# Reading a minibinder interface on RnpM, mutant by mutant

The target is the RNase P modulator RnpM from Pseudoramibacter alactolyticus: MMKKIPMRTCIACKEKQPKKDLIRIVYNETEGLTYDLTGKKNGRGAYICQNLQCLDKLKKETIQSALKQSIGNEAFDQLIVALRKEIQPM

The starting design is an 88-residue minibinder: SEKERLERIVNILKSEALKALKEAEKYGLSKEVERIKNRLNFNFSAAKRDLEKGELDDVKDPIKVIIDAIIEVRSLTAERIKELKALQ

Modelled complex:
């Protein structure tokens, strides 16, 4: 029986990728705008590739549209800083 | 302690991941493993954070992803070697 690989679309480059190759971005009242390493955080998810090219293309408005949530500039900047740290080389 | 054991495991996996990636590069697979390399980098960063926070049950998830990714890289390299031998 063929294994089913969950696929999601990167909101930056618009390409479908295996979910394991993407970072989930969420918004919820407890944590605000954050990324989700476990897949268990509450909220609508948006996904982005695990590389700097996609991170550098990401705009606040794209996240707002994907999450259906108004996002402040500070929250967006903090997310970008946090994600850049996660995407650093070994 | 359990934290120290997990830190040693992550360090071993990092050495193994770097070795596997270097071998794949030797056989010209840099493009083919690019996404796997990104996945490795991301999950090592996640494991490091979980260990720093003392969230030792949570670190199992990125460790599993790392192990599977190393296997995937090694499988690609083995397949390339088999292809090259078939051309002799």
């Amino acid at each position: 029986m063929m294994k089913k690989i969950p696929m999601r679309t990167c909101i930056a480059c618009k390409e479908k990728q295996p979910k394991k190759d993407l970072i989930r971005i969420v918004y919820n009242e407890t944590e605000g705008l954050t990324y989700d390493l476990t897949g268990k955080k509450n909220g609508r998810g948006a996904y982005i590739c695990q590389n700097l090219q996609c991170l550098d293309k990401l705009k606040k408005e794209t996240i707002q549209s994907a999450l259906k949530q108004s996002i402040g500039n500070e929250a967006f900047d903090q997310l970008i800083v946090a994600l850049r740290k996660e995407i650093q080389p070994m | 302690s359990e934290k120290e054991r997990l830190e040693r495991i992550v360090n071993i996996l990092k050495s193994e991941a770097l070795k596997a990636l270097k071998e794949a590069e030797k056989y010209g697979l840099s493009k083919e493993v690019e996404r796997i390399k990104n996945r490795l980098n991301f999950n090592f960063s996640a494991a490091k954070r979980d260990l720093e926070k003392g969230e030792l049950d949570d670190v199992k998830d990125p460790i599993k992803v790392i192990i599977d990714a190393i296997i995937e890289v090694r499988s690609l390299t083995a397949e390339r070697i088999k292809e090259l031998k078939a051309l002799q």

The binder's second helix lies across a site that includes the target's polar Gln17, Lys20, Asp21 and Gln50, its Ile23, Tyr35 and Leu37, and its C-terminal stretch from Glu86 to Met90. Every structure and outcome here comes from computation, with nothing measured. Each mutant is built on, and compared with, the best design so far, and all mutations are in the binder.

## 1. Ser45Thr

Problem: Ser45, in the second helix, rests against the target's Glu86 and hydrogen-bonds to it. What does the extra methyl group of Ser45Thr do?

Solution: The change is computed to be neutral and is not kept. Threonine still touches Glu86 but hydrogen-bonds to the target's Gln88 backbone instead, perhaps an even trade.

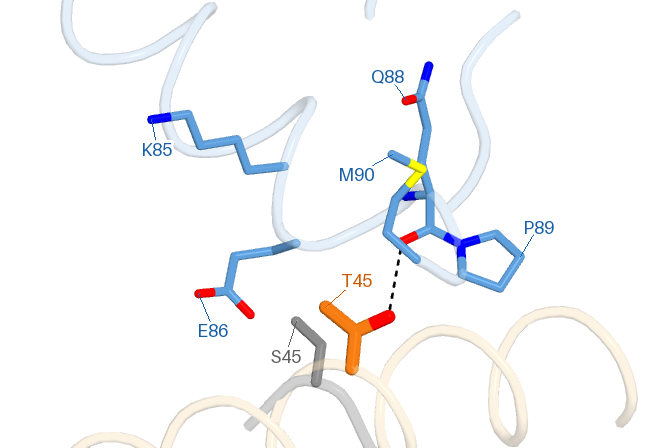
Ser45Thr near the target's Glu86 and Gln88, with the old side chain gray, the new one orange and target residues blue. Here and below, any dashes link polar atoms that lie close in one sampled model; the text goes by what most predictions agree on, which may be fewer bonds.

## 2. Arg35Lys

Problem: Arg35, on the same helix, hydrogen-bonds to the target's Gln17 and touches Asp21. How does Arg35Lys, which preserves the charge, compare?

Solution: The computed outcome is about the same, and arginine stays. The mutant's placement on the target is uncertain, so we cannot say whether lysine takes over those contacts.

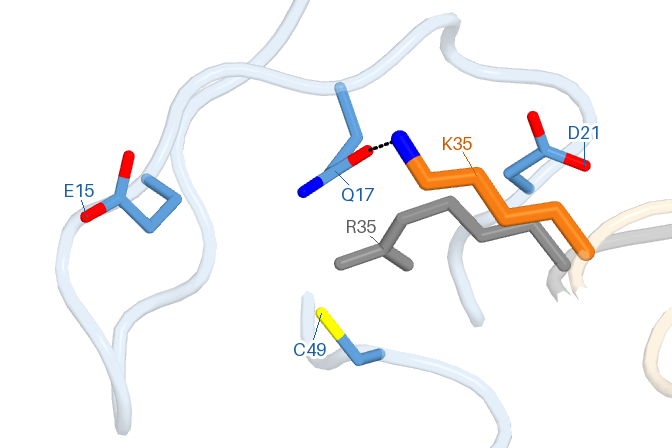
Arg35Lys with the target's Glu15, Gln17 and Asp21.

## 3. Phe44Met

Problem: Phe44, in the second helix, lies against the target's Met90. What happens when Phe44Met replaces the ring with a flexible chain?

Solution: This is computed to be favorable and becomes the best design so far. Met44 keeps the contact, and the binder's Ala17 and Leu18 now reach Met90 too, though Asn41 no longer rests against it. The slimmer side chain may let Met90 settle between the first two helices.

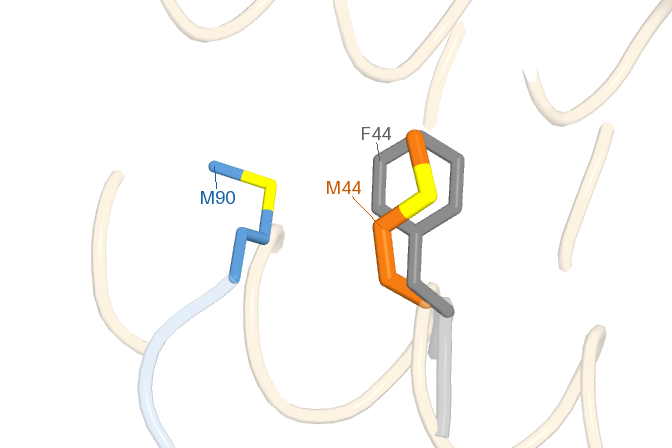
Phe44Met beside the target's Met90.

## 4. Arg49Lys

Problem: Arg49, farther along the second helix, forms a salt bridge with the target's Glu86. Can Arg49Lys do the same job?

Solution: The swap is computed to be strongly unfavorable and is dropped. No reliable complex emerges. Charge alone seems insufficient, perhaps because arginine reaches farther and offers more hydrogen-bond donors.

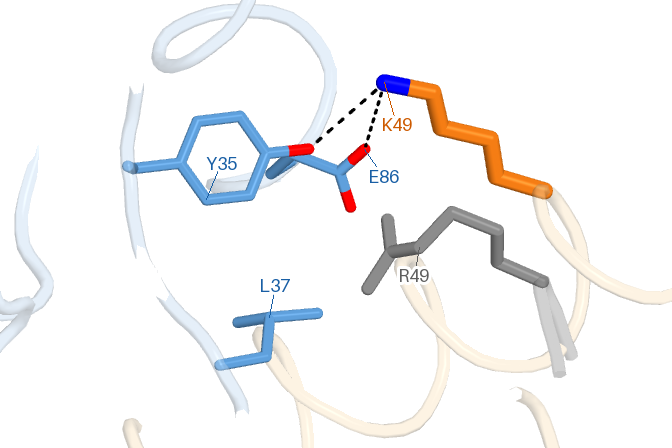
Arg49Lys with the target's Tyr35, Leu37 and Glu86.

## 5. Leu21Gln + Leu40Tyr

Problem: Leu21, in the first helix, grazes the target's Met90, while Leu40, in the second, sits against it. How does the more polar Leu21Gln + Leu40Tyr fare?

Solution: Together they are computed to be very unfavorable, so both leucines remain. The binding mode is unresolved. Polar groups may disturb the greasy surroundings of Met90, but neither mutation can be singled out.

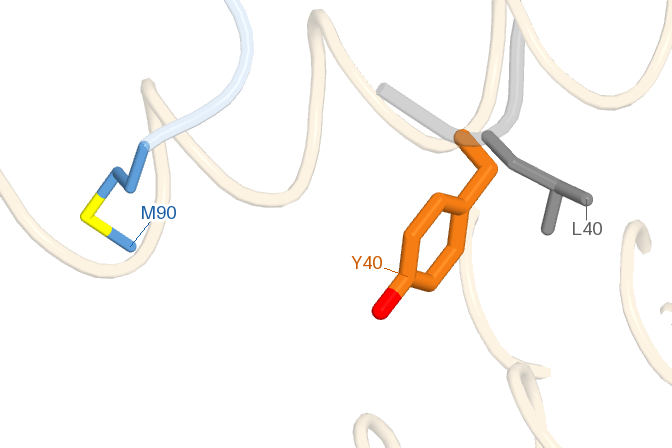
Leu40Tyr next to the target's Met90.

## 6. Arg35Lys + Arg39His

Problem: Arg35 and Arg39, a helical turn apart, both form salt bridges with the target's Asp21. Arg35 also hydrogen-bonds to Gln17, and Arg39 touches the like-charged Lys20. What follows from Arg35Lys + Arg39His?

Solution: The pair is computed to be strongly unfavorable and is set aside, with no dependable model of the complex. Since Arg35Lys alone changed little in an earlier design, suspicion falls on His39, which is shorter and mostly uncharged.

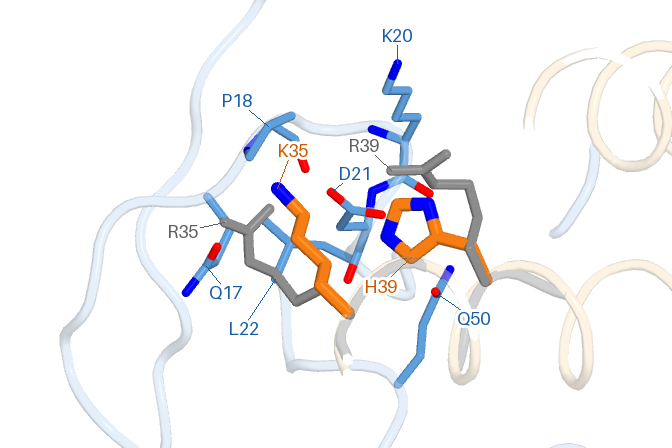
Arg35Lys + Arg39His, overlaid on the earlier design's pose, with the target's Gln17, Lys20, Asp21 and Gln50.

## 7. Ala46Asn + Glu55Lys

Problem: Ala46, in the second helix, only brushes the target's Leu37 and Glu86, and Glu55, in a loop, has no lasting target contact. What does Ala46Asn + Glu55Lys bring?

Solution: The computed effect is favorable, and both mutations are carried forward. Asn46 rests on Leu37 and makes a backbone hydrogen bond with Glu86, while the binder's Asn41 gains contact with Gln88. Lys55 still has no regular partner. Asparagine filling a gap is the likelier explanation, though the charge reversal could contribute.

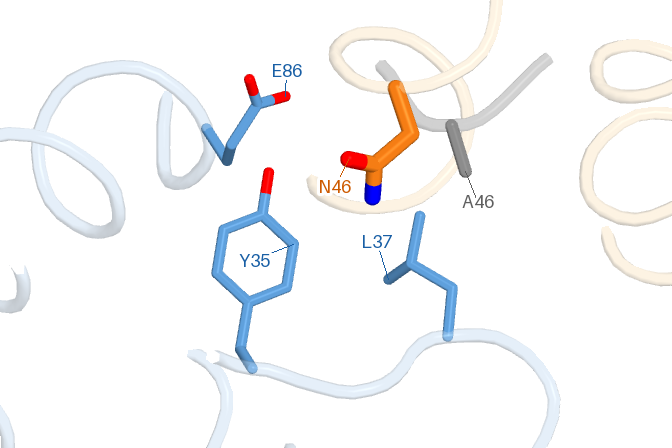
Ala46Asn among the target's Tyr35, Leu37 and Glu86.

## 8. Ser45Asn + Lys53Glu

Problem: Ser45 now hydrogen-bonds to both the side chain and backbone of the target's Glu86. Lys53, on the same helix, makes no consistent target contact. How does Ser45Asn + Lys53Glu compare?

Solution: This mutant is computed to be strongly favorable and becomes the best design so far. Asn45 hydrogen-bonds to the backbone at both Glu86 and Gln88, while Glu53 has no steady partner. The binder's Asn46 closes in on Tyr35 and Glu86, and Arg49 on Glu86, though Lys14 leaves Met90. An amide can both donate and accept hydrogen bonds, which may help it hold the target's tail, but Asn45 is not tested alone.

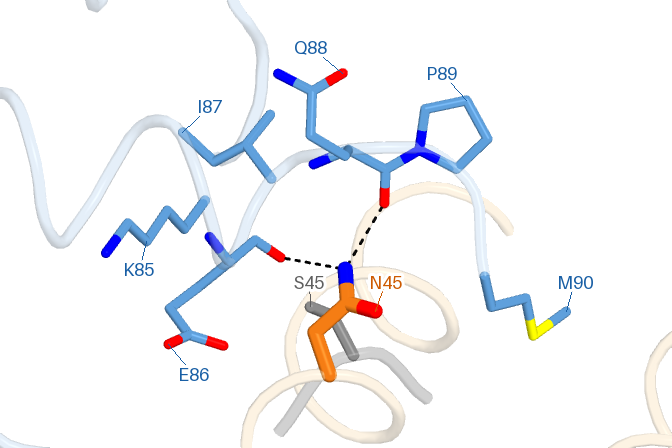
Ser45Asn along the target's Lys85 to Met90 stretch.

## 9. Arg39Leu + Asn46Thr

Problem: Arg39 pairs with the target's Asp21, touches Lys20 and makes a backbone hydrogen bond with Gln50. Asn46 hydrogen-bonds to Tyr35 and Glu86 and touches Leu37. What is the effect of Arg39Leu + Asn46Thr?

Solution: It is computed to be highly unfavorable, and neither mutation is kept. The complex cannot be modelled reliably. Leucine cannot form a salt bridge and threonine has less reach than asparagine, so either could be responsible.

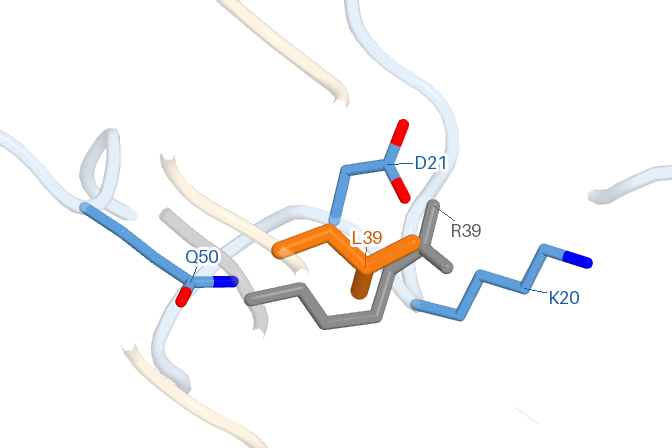
Arg39Leu with the target's Lys20, Asp21 and Gln50.

## 10. Leu40Phe + Phe42Tyr

Problem: Leu40 touches the target's Met90, and Phe42, in the middle of the second helix, nestles among Ile23, Tyr35, Leu37 and Glu86. How do the larger side chains of Leu40Phe + Phe42Tyr fit?

Solution: They are computed to be very unfavorable and are discarded. Phe40 still meets Met90, but the binder's Ala17 loses it as Lys14 gains it. Tyr42 touches Gln50 instead of Tyr35, and Asn46 no longer rests against Tyr35. Added bulk at either position may shift the helix.

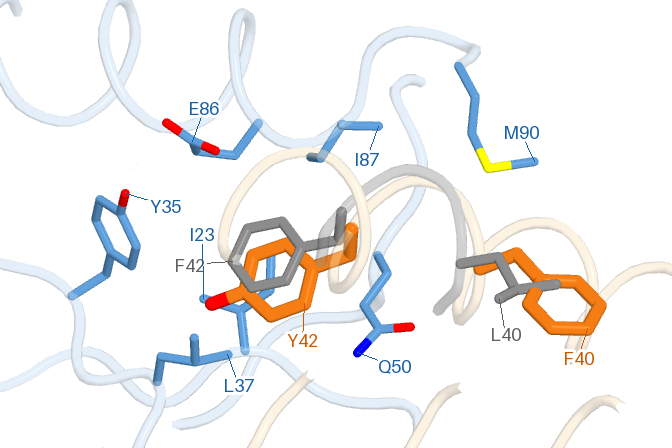
Leu40Phe + Phe42Tyr with the target's Ile23, Tyr35, Leu37, Gln50, Glu86 and Met90.

## 11. Leu40Tyr + Glu72Tyr

Problem: Leu40 contacts the target's Met90, and Glu72, in the third helix, forms a salt bridge with Lys20. What comes of Leu40Tyr + Glu72Tyr?

Solution: Computed to be strongly unfavorable, the pair goes no further. Its position on the target is uncertain. Tyr72 gives up a charge pair, and Tyr40 may crowd Met90, in keeping with the other mutants that put a ring there.

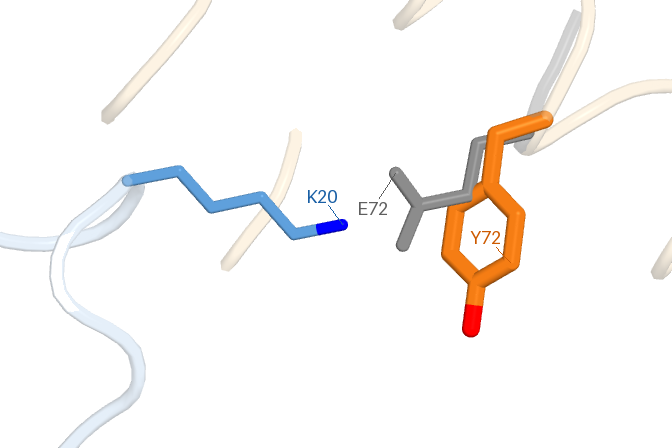
Glu72Tyr, overlaid on the earlier design's pose, beside the target's Lys20.

## 12. Phe42Ile + Arg49Lys

Problem: Phe42 lies on the target's patch around Ile23, Tyr35 and Leu37, while Arg49 pairs with Glu86 near the like-charged Lys85. How does Phe42Ile + Arg49Lys fare?

Solution: The computed effect is very unfavorable, so both original residues stay. Ile42 keeps Ile23 and Leu37 but loses Tyr35. Lys49 hydrogen-bonds to Tyr35 and gives up the salt bridge, while the binder's Asn46 loses Tyr35. Given mutant 4, lysine alone might account for much of this.

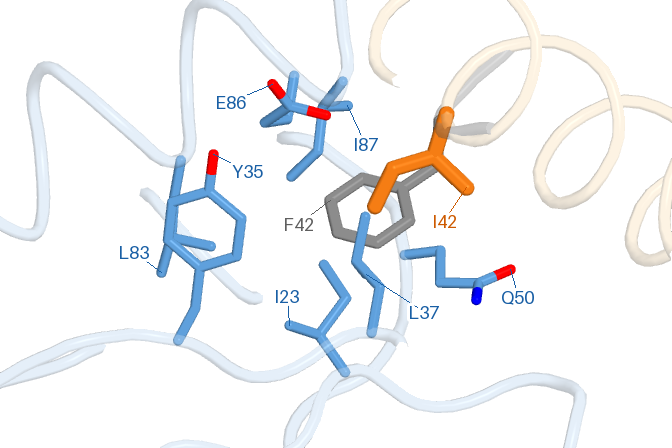
Phe42Ile with the target's Ile23, Tyr35, Leu37, Gln50 and Glu86.

## 13. Arg39Asn + Asn45Thr

Problem: Arg39 bridges to the target's Asp21, and Asn45 hydrogen-bonds to the backbone of Glu86 and Gln88. What happens with Arg39Asn + Asn45Thr, which keeps both positions polar?

Solution: This is computed to be strongly unfavorable and is not adopted. No trustworthy structure shows the new contacts. Asn39 lacks arginine's charge and Thr45 lacks the amide, so both ends of the interface may suffer.

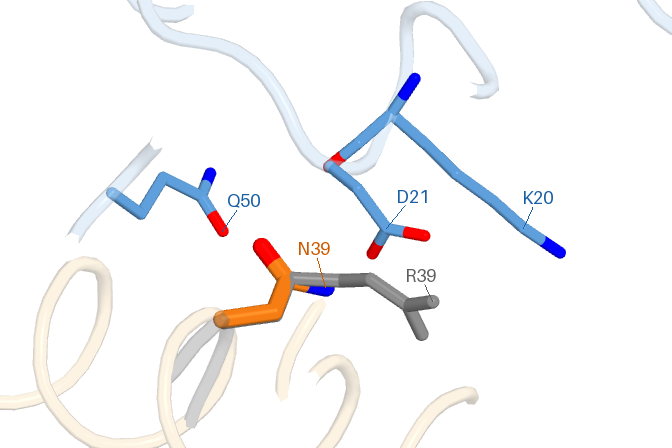
Arg39Asn, overlaid on the earlier design's pose, with the target's Lys20, Asp21 and Gln50.

## 14. Lys22Tyr + Phe42Asn

Problem: Lys22, in the first helix, has no regular target contact, whereas Phe42 touches the target's Ile23, Tyr35, Leu37 and Glu86. What does Lys22Tyr + Phe42Asn do?

Solution: The mutant is computed to be highly unfavorable and is left behind, its binding mode unresolved. A small polar residue probably covers the hydrophobic patch poorly, although Tyr22 may play a part.

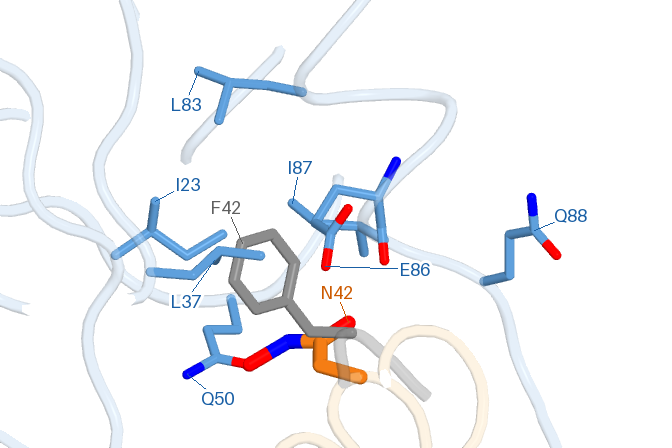
Phe42Asn near the target's Ile23, Leu37, Gln50 and Glu86.

## 15. Asn46Phe

Problem: Asn46 hydrogen-bonds to the target's Tyr35 and Glu86 and lies against Leu37. Does the aromatic ring of Asn46Phe suit these neighbors?

Solution: The ring is computed to be strongly unfavorable, and asparagine stays. Phe46 touches only Leu37. Elsewhere, the binder's Phe42 loses Tyr35, Asp61 loses Thr38, and Arg39 loses its hydrogen bond with Gln50. The ring probably pushes the surfaces apart as well as removing polar contacts.

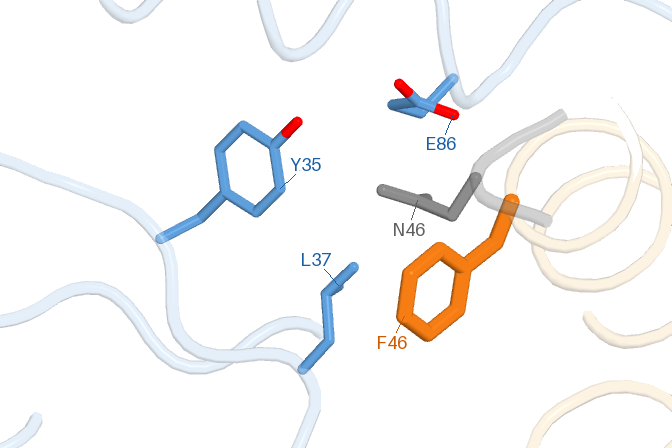
Asn46Phe with the target's Tyr35, Leu37 and Glu86.

## 16. Asn41Arg

Problem: Asn41, in the second helix, touches the target's Pro89 and hydrogen-bonds to the backbone of Met90. What does the longer reach of Asn41Arg change?

Solution: A large unfavorable effect is computed, and the mutation is dropped. Arg41 touches everything from Ile87 to Met90 but lacks the hydrogen bond, and the binder's Ala17 and Leu40 lose Met90. Broader contact apparently does not make up for unseating the tail.

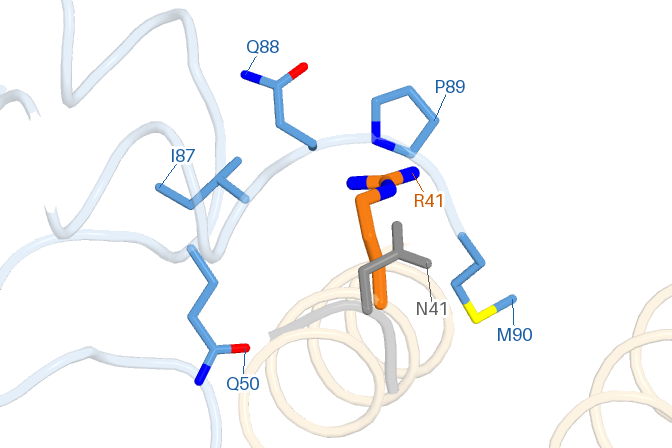
Asn41Arg along the target's Ile87, Gln88, Pro89 and Met90.

## 17. Arg49Ile + Glu72Arg

Problem: Arg49 forms a salt bridge with the target's Glu86, and Glu72 forms one with Lys20. How does Arg49Ile + Glu72Arg compare?

Solution: It is computed to be very unfavorable and is not retained. The model of the complex is unreliable, but neither salt bridge is chemically possible, and Arg72 may repel Lys20.

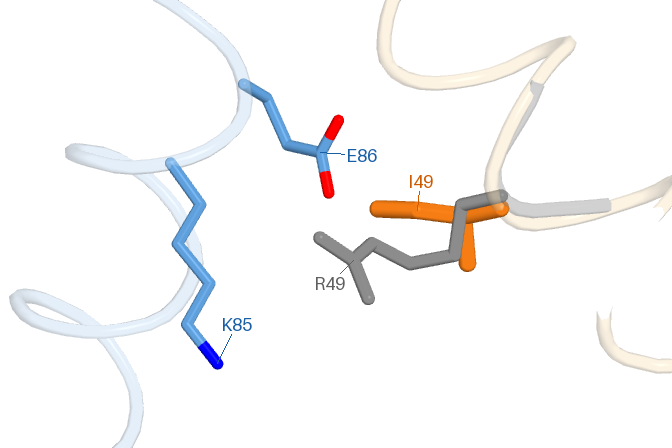
Arg49Ile, overlaid on the earlier design's pose, with the target's Lys85 and Glu86.

## 18. Arg49Lys

Problem: Arg49 leans on the target's Glu86 and pairs with its charge, close to Lys85. What does Arg49Lys do on its own now that Asn45 and Asn46 are present?

Solution: The mutation is computed to be unfavorable, and arginine is kept. Lys49 merely grazes Tyr35 and Glu86, and the binder's Asn46 loses its backbone hydrogen bond with Glu86. Arginine seems to support the neighboring contacts as well as its own.

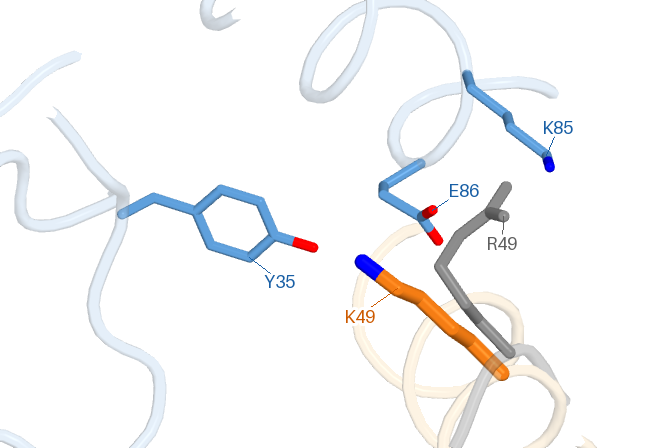
Arg49Lys with the target's Tyr35, Lys85 and Glu86.

## What this target wants

The best design overall is mutant 8, which carries Phe44Met + Ser45Asn + Ala46Asn + Lys53Glu + Glu55Lys. It is computed to be far more favorable than the start, with a confidently predicted interface.

Its sequence is: SEKERLERIVNILKSEALKALKEAEKYGLSKEVERIKNRLNFNMNNAKRDLEEGKLDDVKDPIKVIIDAIIEVRSLTAERIKELKALQ

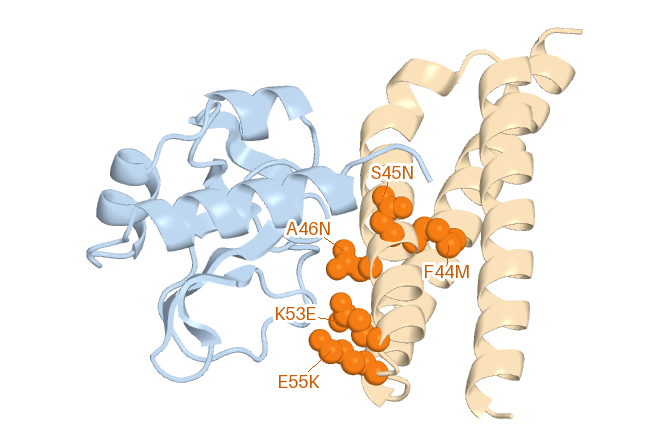
The whole final complex, with the target pale blue, the binder pale orange and side chains that differ from the start as orange spheres.

The predictions favor a second helix with phenylalanine at 42 to cover the target's Ile23, Tyr35 and Leu37. Beside it they favor compact amides: Asn41 and Asn45 to hydrogen-bond to the backbone of the target's tail, and Asn46 to meet Tyr35 and Glu86. The target's Met90 appears best served by flexible methionine at 44, with the binder's Ala17, Leu18 and Leu40 around it.

Charge pairs flank this center. The predictions favor arginine over lysine at 49, opposite the target's Glu86. They also support keeping Arg39 opposite Asp21 and Glu72 opposite Lys20, while position 35 may tolerate lysine. The evidence for positions 39, 40, 42 and 72, and for asparagine at 45, comes from paired mutations and is less direct.

The changes to avoid, according to these predictions, are bulky replacements for the asparagines at 41 and 46, lysine at 49 and, more tentatively, rings at 40, substitutes for Phe42 and loss of the salt bridges at 39 and 72.